# Fitting a nanobody to an Hpt domain

A largely helical surface that mixes methionine, leucine and aromatic side chains with polar and charged groups poses a chemical problem: a binder must cover the greasy parts without burying polar atoms that have no partner. Here that surface belongs to an Hpt domain-containing protein from a Campylobacteraceae bacterium.

Target sequence: MKIDIESLAAKLGFENEEVAMLLEMFLETAHASMQALKVAIEMDDFDAIREHAHSIKGSAANLTLEPLYLAAKTLEEAAKAQQAIDYMQHYAQLEALISEISVPEVI

Starting nanobody: QVQLQESGGGLVQAGGSLRLSCVASGRTSDIPLIVWFRQAPGKERKFVAAIINGATSYAESVKGRFTISRDNAKNTVHLQMNSLKPEDTAVYYCHSNDLVEDQDYWGKGTQVTVSS

In silico complex, binder last:
């Protein structure tokens, strides 16, 4: 997903530099959760899928990253209900959203 | 509705230590992002430290002296402040945001005073 740093900073009550730093922290933890999520999907471990999707959903909500929040929520709810969906396709959608996040360097 | 409450402030000599706590209570039990700010008299509020899940970051002025940590069992985030300086004197606030409620949450603040 694309990030408008000024809009996000105003919404969160931070300066642009602070938002850039929070986004870097988010990406670090999100990448770790995505790795664990992929393993959980490969193992058909619904409790682990729900757990890791929940982690991404929560931090996305705190940073007001709505597309990520919604995508993670869908995956969490499907896993909680043990629905027969294409979990790897939903994982790929999450990965694409996260990969489009770029943190501008502060000059 | 989420409520944040700071505690652990006080008066300390330069070089001393304090441990601040931010307790989250209310409907949400999982707040991945907590940010500490501080505001000195007559100055703007400034970032101090943040924690998102397991990742942490610090303002340059406090790196190596302050440590932020989380106790999820108690919905509490701590700010361990070591090697305190008079420049650290401020009211310290914890802060979070919630997309679902479209709200930001601030504590009432805890005073930290560092005497030289």
């Amino acid at each position: 997903m694309k990030i408008d740093i000024e809009s996000l900073a105003a919404k969160l009550g931070f300066e642009n530099e602070e938002v850039a730093m929070l986004l870097e922290m988010f990406l670090e933890t999100a990448h770790a959760s995505m790795q664990a999520l992929k393993v959980a999907i490969e193992m058909d471990d619904f409790d682990a899928i729900r757990e890791h999707a929940h982690s991404i959903k929560g931090s996305a909500a705190n940073l007001t990253l709505e597309p990520l929040y919604l995508a993670a929520k869908t995956l969490e709810e499907a896993a909680k209900a043990q629905q027969a969906i294409d979990y790897m396709q939903h994982y790929a959608q999450l990965e694409a959203l996260i990969s489009e996040i770029s943190v501008p360097e502060v000059i | 509705q989420v409520q944040l409450q700071e505690s652990g402030g006080g008066l300390v000599q330069a070089g001393g230590s304090l441990r601040l706590s931010c307790v989250a209570s209310g409907r949400t039990s999982d707040i991945p992002l907590i940010v500490w700010f501080r505001q000195a008299p007559g100055k703007e509020r400034k970032f101090v430290a943040a924690i998102i899940n397991g990742a942490t970051s610090y303002a340059e002025s406090v790196k190596g002296r302050f440590t932020i940590s989380r106790d999820n069992a108690k919905n509490t985030v701590h700010l361990q402040m070591n090697s305190l300086k008079p420049e650290d004197t401020a009211v310290y606030y914890c802060h979070s945001n919630d997309l679902v409620e479209d709200q930001d949450y601030w504590g009432k603040g805890t005073q930290v005073t560092v005497s030289s």

All structures and outcomes here come from computed predictions, not from measurements. Numbering is sequential along each chain, with no antibody scheme. Target residues are marked as such, and all others are the binder's. Each round edits the working design, the best one so far.

## CDR2 and the hydrophobic face

Q: In CDR2, I52 rests against target M25, F26, S59 and L63, while D104 in CDR3 has no lasting contact. Is the I52L, D104N variant a stronger binder than the starting design?

A: Yes, it is predicted to be stronger, and it becomes the working design. L52 keeps target M25 and F26, N104 grazes target L12, and N53 gains a hydrogen bond to target S59. Leucine's shape or the lost negative charge may help, but their effects cannot be separated.

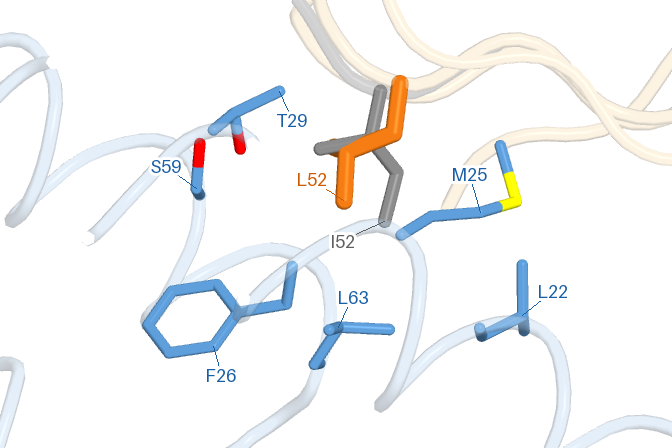
I52L among target L22, M25, F26, T29, S59 and L63, with the old side chain gray, the new one orange and target residues blue. Each close-up shows one of several predicted models, with close polar atoms joined by dashes; the text follows the consensus of the predictions, so the two can differ.

Q: Neighbouring I51 only brushes target M25. How would binding shift with I51L?

A: It would probably not shift, the model suggests. L51 is just as peripheral, which may explain the tolerance. I51 stays.

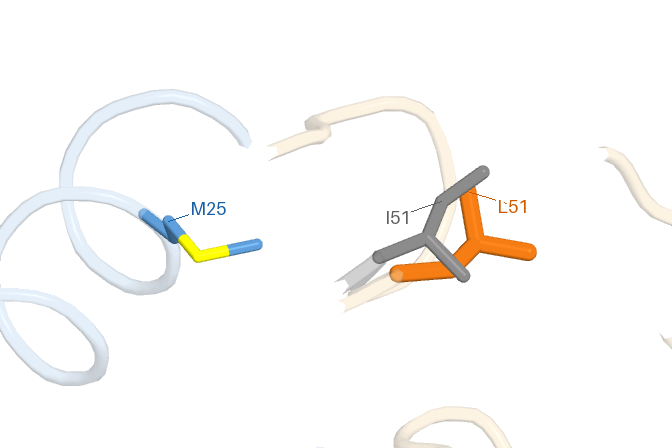
I51L beside target M25.

Q: L52 lies against target M25 and F26. Would L52V help or hurt the interaction?

A: It is predicted to hurt, so L52 stays. The variant cannot be placed reliably on the target, leaving its contacts unknown. Valine may be too short for this hydrophobic patch.

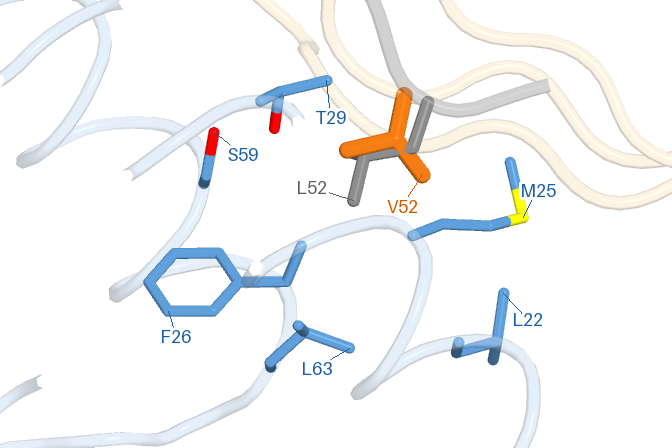
L52V with target L22, M25, F26, T29, S59 and L63.

Q: V35 in CDR1 lightly touches target F14 and L22. Is the binder worse after V35T?

A: No, predicted binding is about the same, and V35 stays. T35 grazes target L22, and contacts appear elsewhere, including a salt bridge from D102 to target K11, without net benefit. A loosely packed position probably tolerates a polar group of similar size.

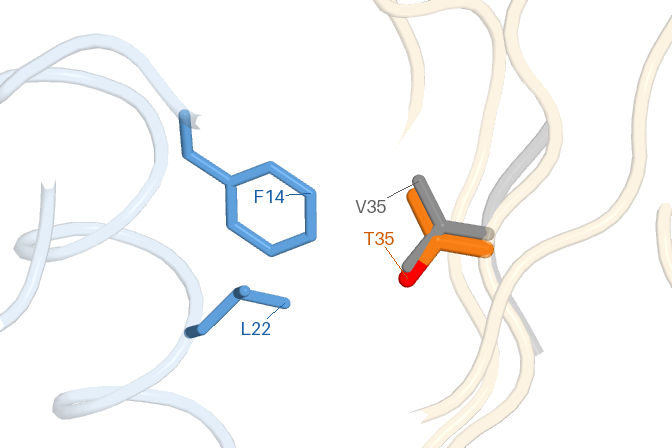
V35T near target F14 and L22.

Q: S57 in CDR2 sits against target M21 and M25. What's the verdict on S57P?

A: Unfavourable, with weaker predicted binding, so S57 remains. No trustworthy bound arrangement emerges. Proline restricts the backbone and removes its amide hydrogen, which may distort this stretch.

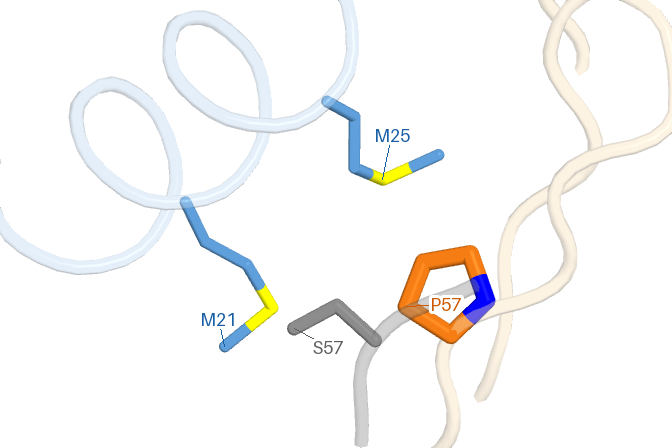
S57P with target M21 and M25.

## CDR1 along the target helix

Q: S29 has no settled partner on the target. Does S29D improve, impair or maintain binding?

A: It likely improves binding, by the prediction, and is carried forward. D29 just reaches target H54, while N53 loses its bond to target S59. These contacts hardly explain the gain, though a negative charge may suit nearby target K57.

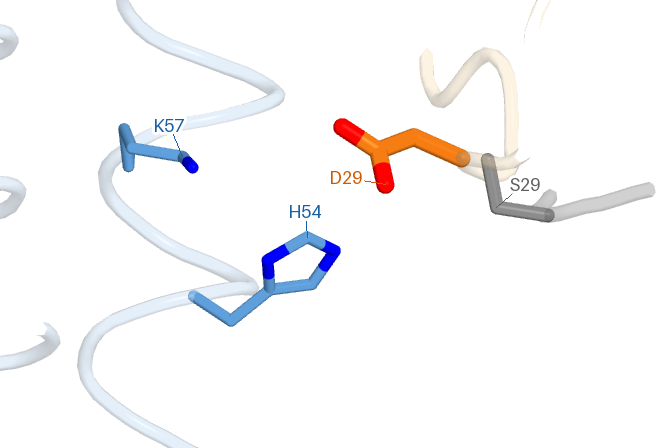
S29D near target H54 and K57.

Q: P32 lies over target G58, S59 and N62. Is the P32H variant a stronger binder than the working design?

A: Yes, stronger in the model, and H32 is kept. It covers target G58, the backbones of H32 and D30 gain hydrogen bonds to target N62, and N53 bonds to target S55. Replacing proline frees a backbone amide and may let the loop settle around target N62.

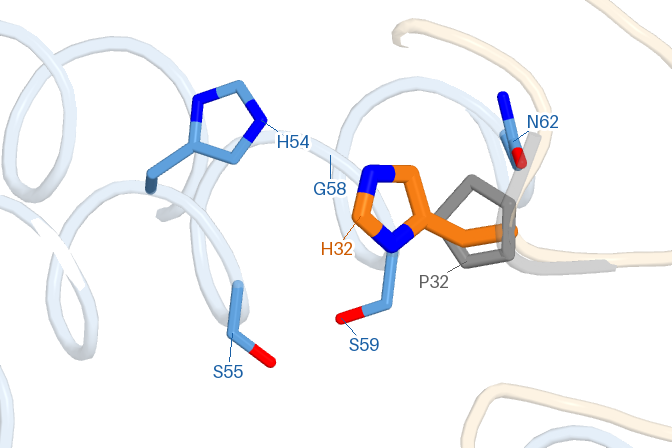
P32H with target H54, S55, G58, S59 and N62.

## CDR3 and the neighbouring loops

Q: N97 in CDR3 touches target L12 and hydrogen-bonds to target T64. Its backbone bonds to target N62, and its side chain to that residue's backbone. How would binding shift with N97L?

A: It is expected to weaken, so N97 stays. L97 retains the packing and its own backbone bond but loses the side-chain hydrogen bonds. A hydrocarbon probably leaves the target's polar groups unsatisfied.

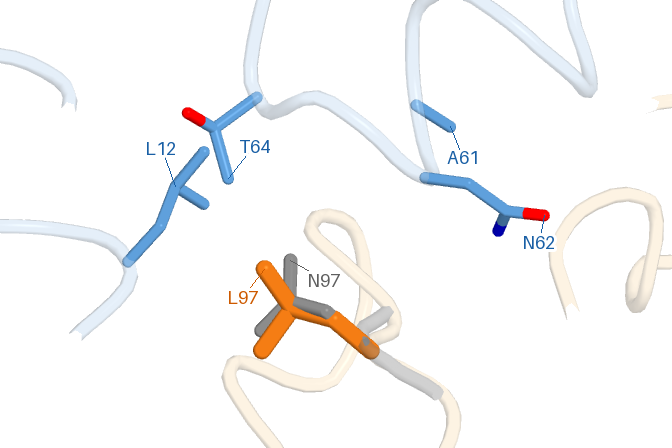
N97L among target L12, A61, N62 and T64.

Q: A55 in CDR2 leans on target M25, and N104 skims target K11 and L12. Would A55G with N104G help or hurt?

A: The pair hurts predicted binding and is dropped. G55 only grazes target M25 and T29, G104 has no stable contact, and N53, N97 and L99 lose hydrogen bonds. Reduced packing or added flexibility at either position could be responsible.

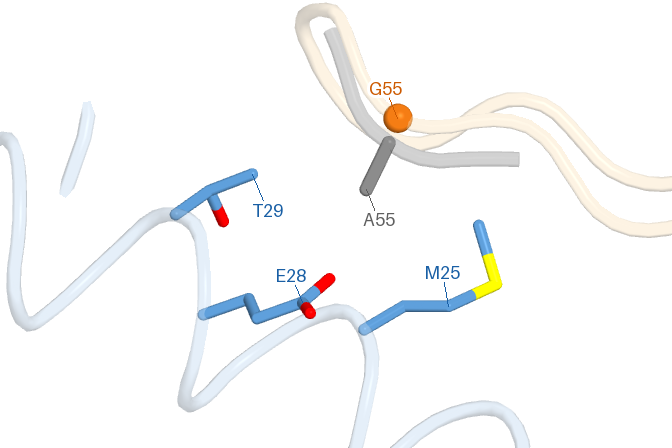
A55G near target M25, E28 and T29.

Q: L99 in CDR3 contacts target A61, T64, E66 and Y69, with a backbone-to-backbone hydrogen bond to that alanine. Is the binder worse after L99R?

A: No, it is modelled to bind about the same, and L99 stays. R99 keeps target A61 and Y69 and forms a salt bridge with target E66. Losing the backbone bond, and V100's packing against target Y69, may offset that gain.

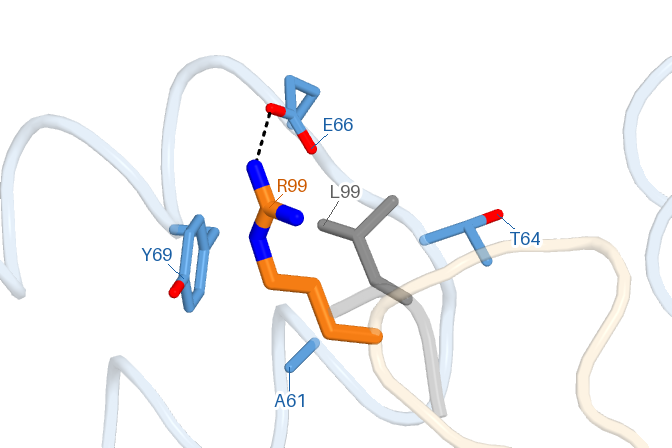
L99R with target A61, T64, E66 and Y69.

Q: L33 in CDR1 nestles against target L22, N62 and L63, its backbone bonding to that asparagine. What's the verdict on L33I?

A: Unfavourable: computed binding weakens, so L33 is retained. I33 keeps the other contacts but misses target L22. Branching closer to the backbone probably fits this space less well.

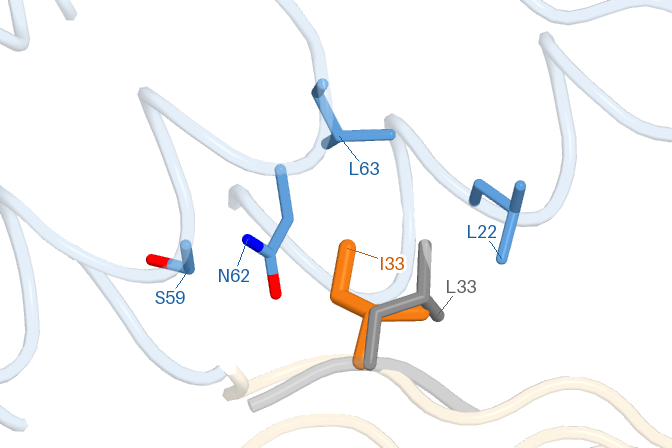
L33I among target L22, S59, N62 and L63.

## The methionine patch and the CDR3 side

Q: S57 still lies against target M21 and M25. Does S57R improve, impair or maintain binding?

A: It is predicted to improve binding, and R57 joins the working design. It keeps both methionine contacts and adds a salt bridge to target E28. Arginine's long stem plausibly covers the greasy surface while its charged tip reaches the acidic rim.

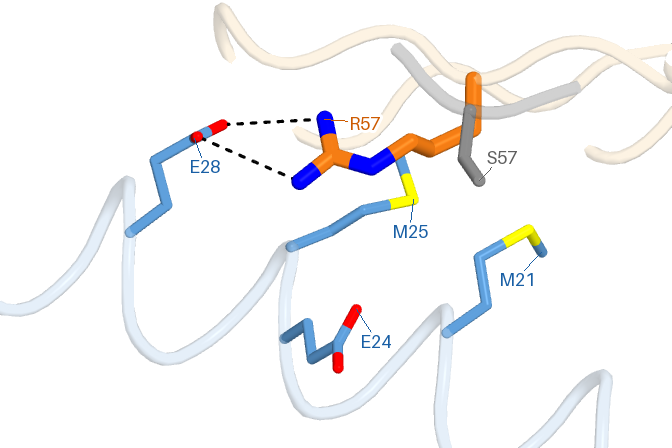
S57R with target M21, E24, M25 and E28.

Q: N97 touches target L12 and bonds to target N62 through both backbone and side chain. Is the N97D variant a stronger binder?

A: No, it is predicted to be weaker and is set aside. D97 loses the bond to the backbone of target N62, and N104 loses one to the backbone of target K11. Aspartate matches asparagine's shape but, like leucine, lacks a side-chain hydrogen-bond donor, the likely shared defect.

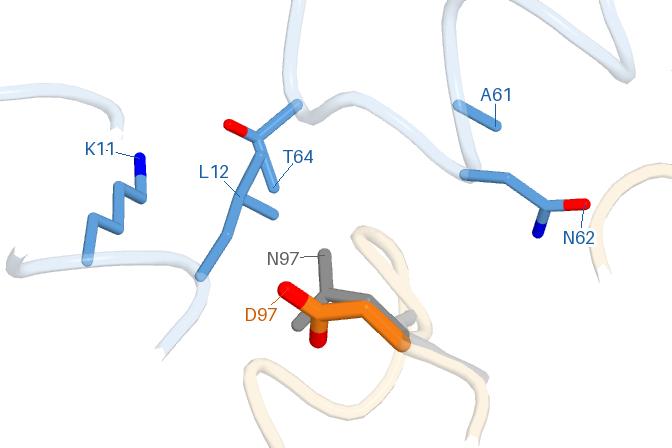
N97D among target K11, L12, A61, N62 and T64.

Q: L52 now meets target M25, F26 and S59, and A55 meets target M25. How would binding shift with L52F and A55V together?

A: It would likely weaken, according to the model, so neither is kept. F52 adds target L63, V55 adds target E28 and T29, and N53 switches its bond from target S55 to target S59. The extra bulk of either edit may displace the loop despite the wider contact.

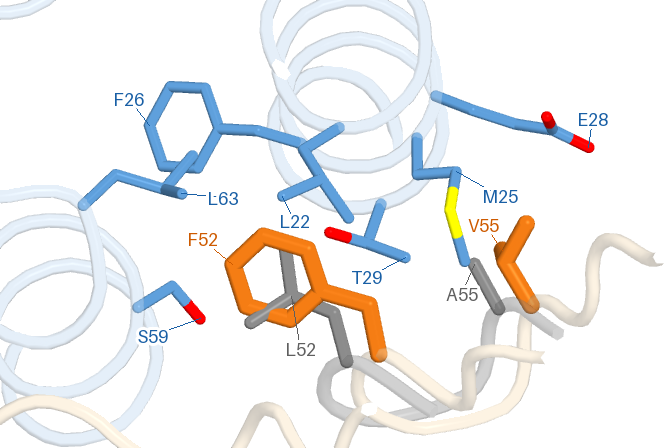
L52F and A55V with target L22, M25, F26, E28, T29, S59 and L63.

Q: L99 still spans target A61, T64, E66 and Y69. Would L99K help or hurt?

A: Neither, really: predicted binding holds, and L99 stays. K99 rests on target A61 and Y69 without the backbone bond or a salt bridge. Leucine, arginine and lysine all offer those residues an aliphatic stretch, which may be enough.

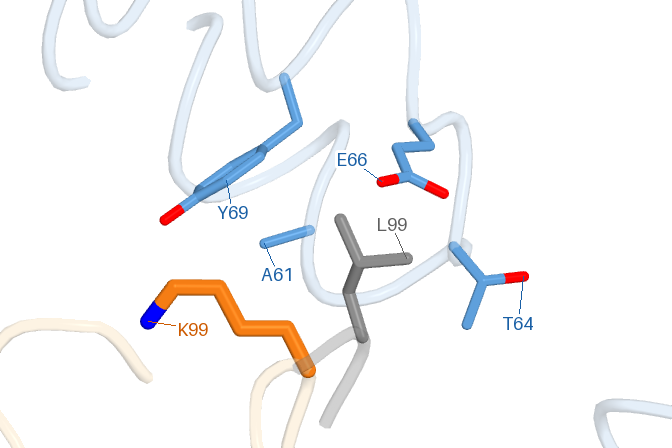
L99K with target A61, T64, E66 and Y69.

## Across the binding face

Q: V35 makes only glancing contact with target F14 and L22. Is the binder worse after V35I?

A: No, computed binding is about the same, and V35 remains. I35 packs more fully against both, while N104 loses its bond to the backbone of target K11. As with threonine, the position seems to tolerate modest changes.

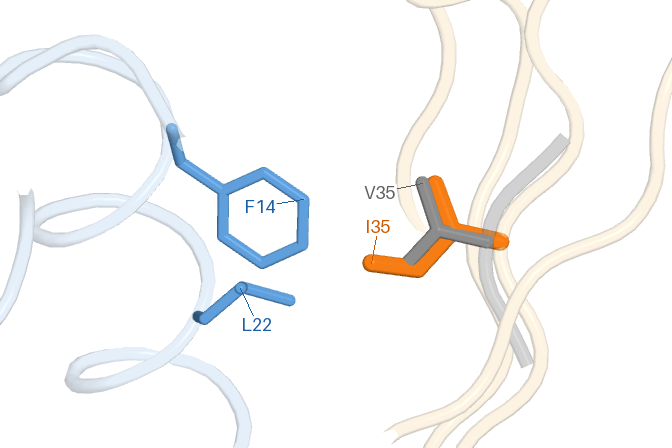
V35I near target F14 and L22.

Q: I31 in CDR1 grazes target N62, and D102 in CDR3 grazes target K11. N53 in CDR2 touches target T29 and bonds to target S55, while N97 touches target L12 and bonds to target N62. What's the verdict on I31V, N53L, N97S and D102S together?

A: Favourable: predicted binding improves, and all four are carried forward. V31 still grazes target N62, and S102 has no regular partner. L53 trades hydrogen bonds for packing against target T29 and S55, and H32 also reaches that serine. S97 gives up target L12 but preserves the bonds to target N62, consistent with its hydroxyl serving as the donor. No single edit can be credited.

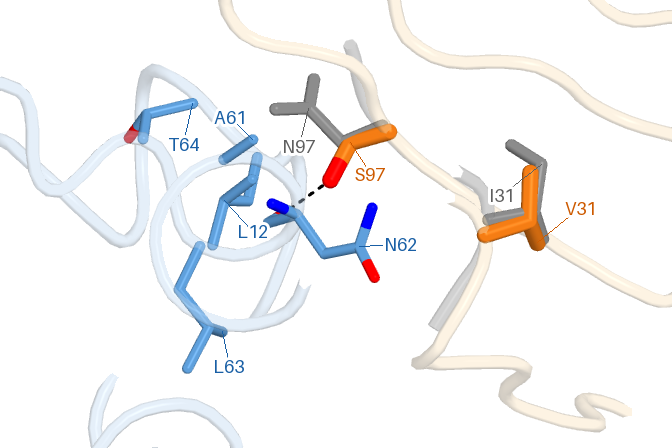
N97S and I31V with target L12, A61, N62, L63 and T64.

## The whole interface

The best design overall carries S29D, I31V, P32H, I52L, N53L, S57R, N97S, D102S and D104N. It is predicted to bind far better than the start, and its interface is modelled with confidence.

Final sequence: QVQLQESGGGLVQAGGSLRLSCVASGRTDDVHLIVWFRQAPGKERKFVAAILLGATRYAESVKGRFTISRDNAKNTVHLQMNSLKPEDTAVYYCHSSDLVESQNYWGKGTQVTVSS

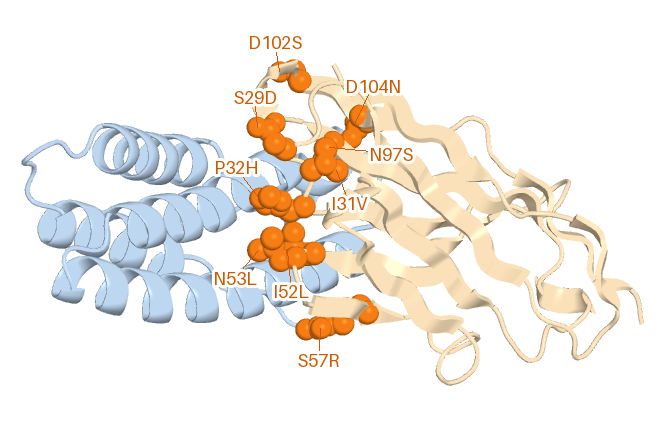
The final complex, with the target pale blue, the binder pale orange and side chains that differ from the start as orange spheres.

The predictions favour hydrogen bonds around target N62, supplied by the binder's backbone at positions 30, 32, 33 and 97. They prefer histidine to proline at 32, aspartate to serine at 29, and a small side-chain donor, asparagine or serine, at 97.

Alongside, they favour closely fitted hydrophobic packing: leucine at 33 against target L22 and L63, and leucine at 52 against target M25 and F26. Arginine at 57 covers target M21 and M25 while pairing with target E28. The unedited F37 and H95 cover target F14, and F47 meets target M21. Positions 35, 51 and 99 tolerate the alternatives tried without gaining from them.

The predictions advise against proline at 57, valine at 52, isoleucine at 33, and leucine or aspartate at 97. They also disfavour paired glycines at 55 and 104, and enlarging 52 and 55 together.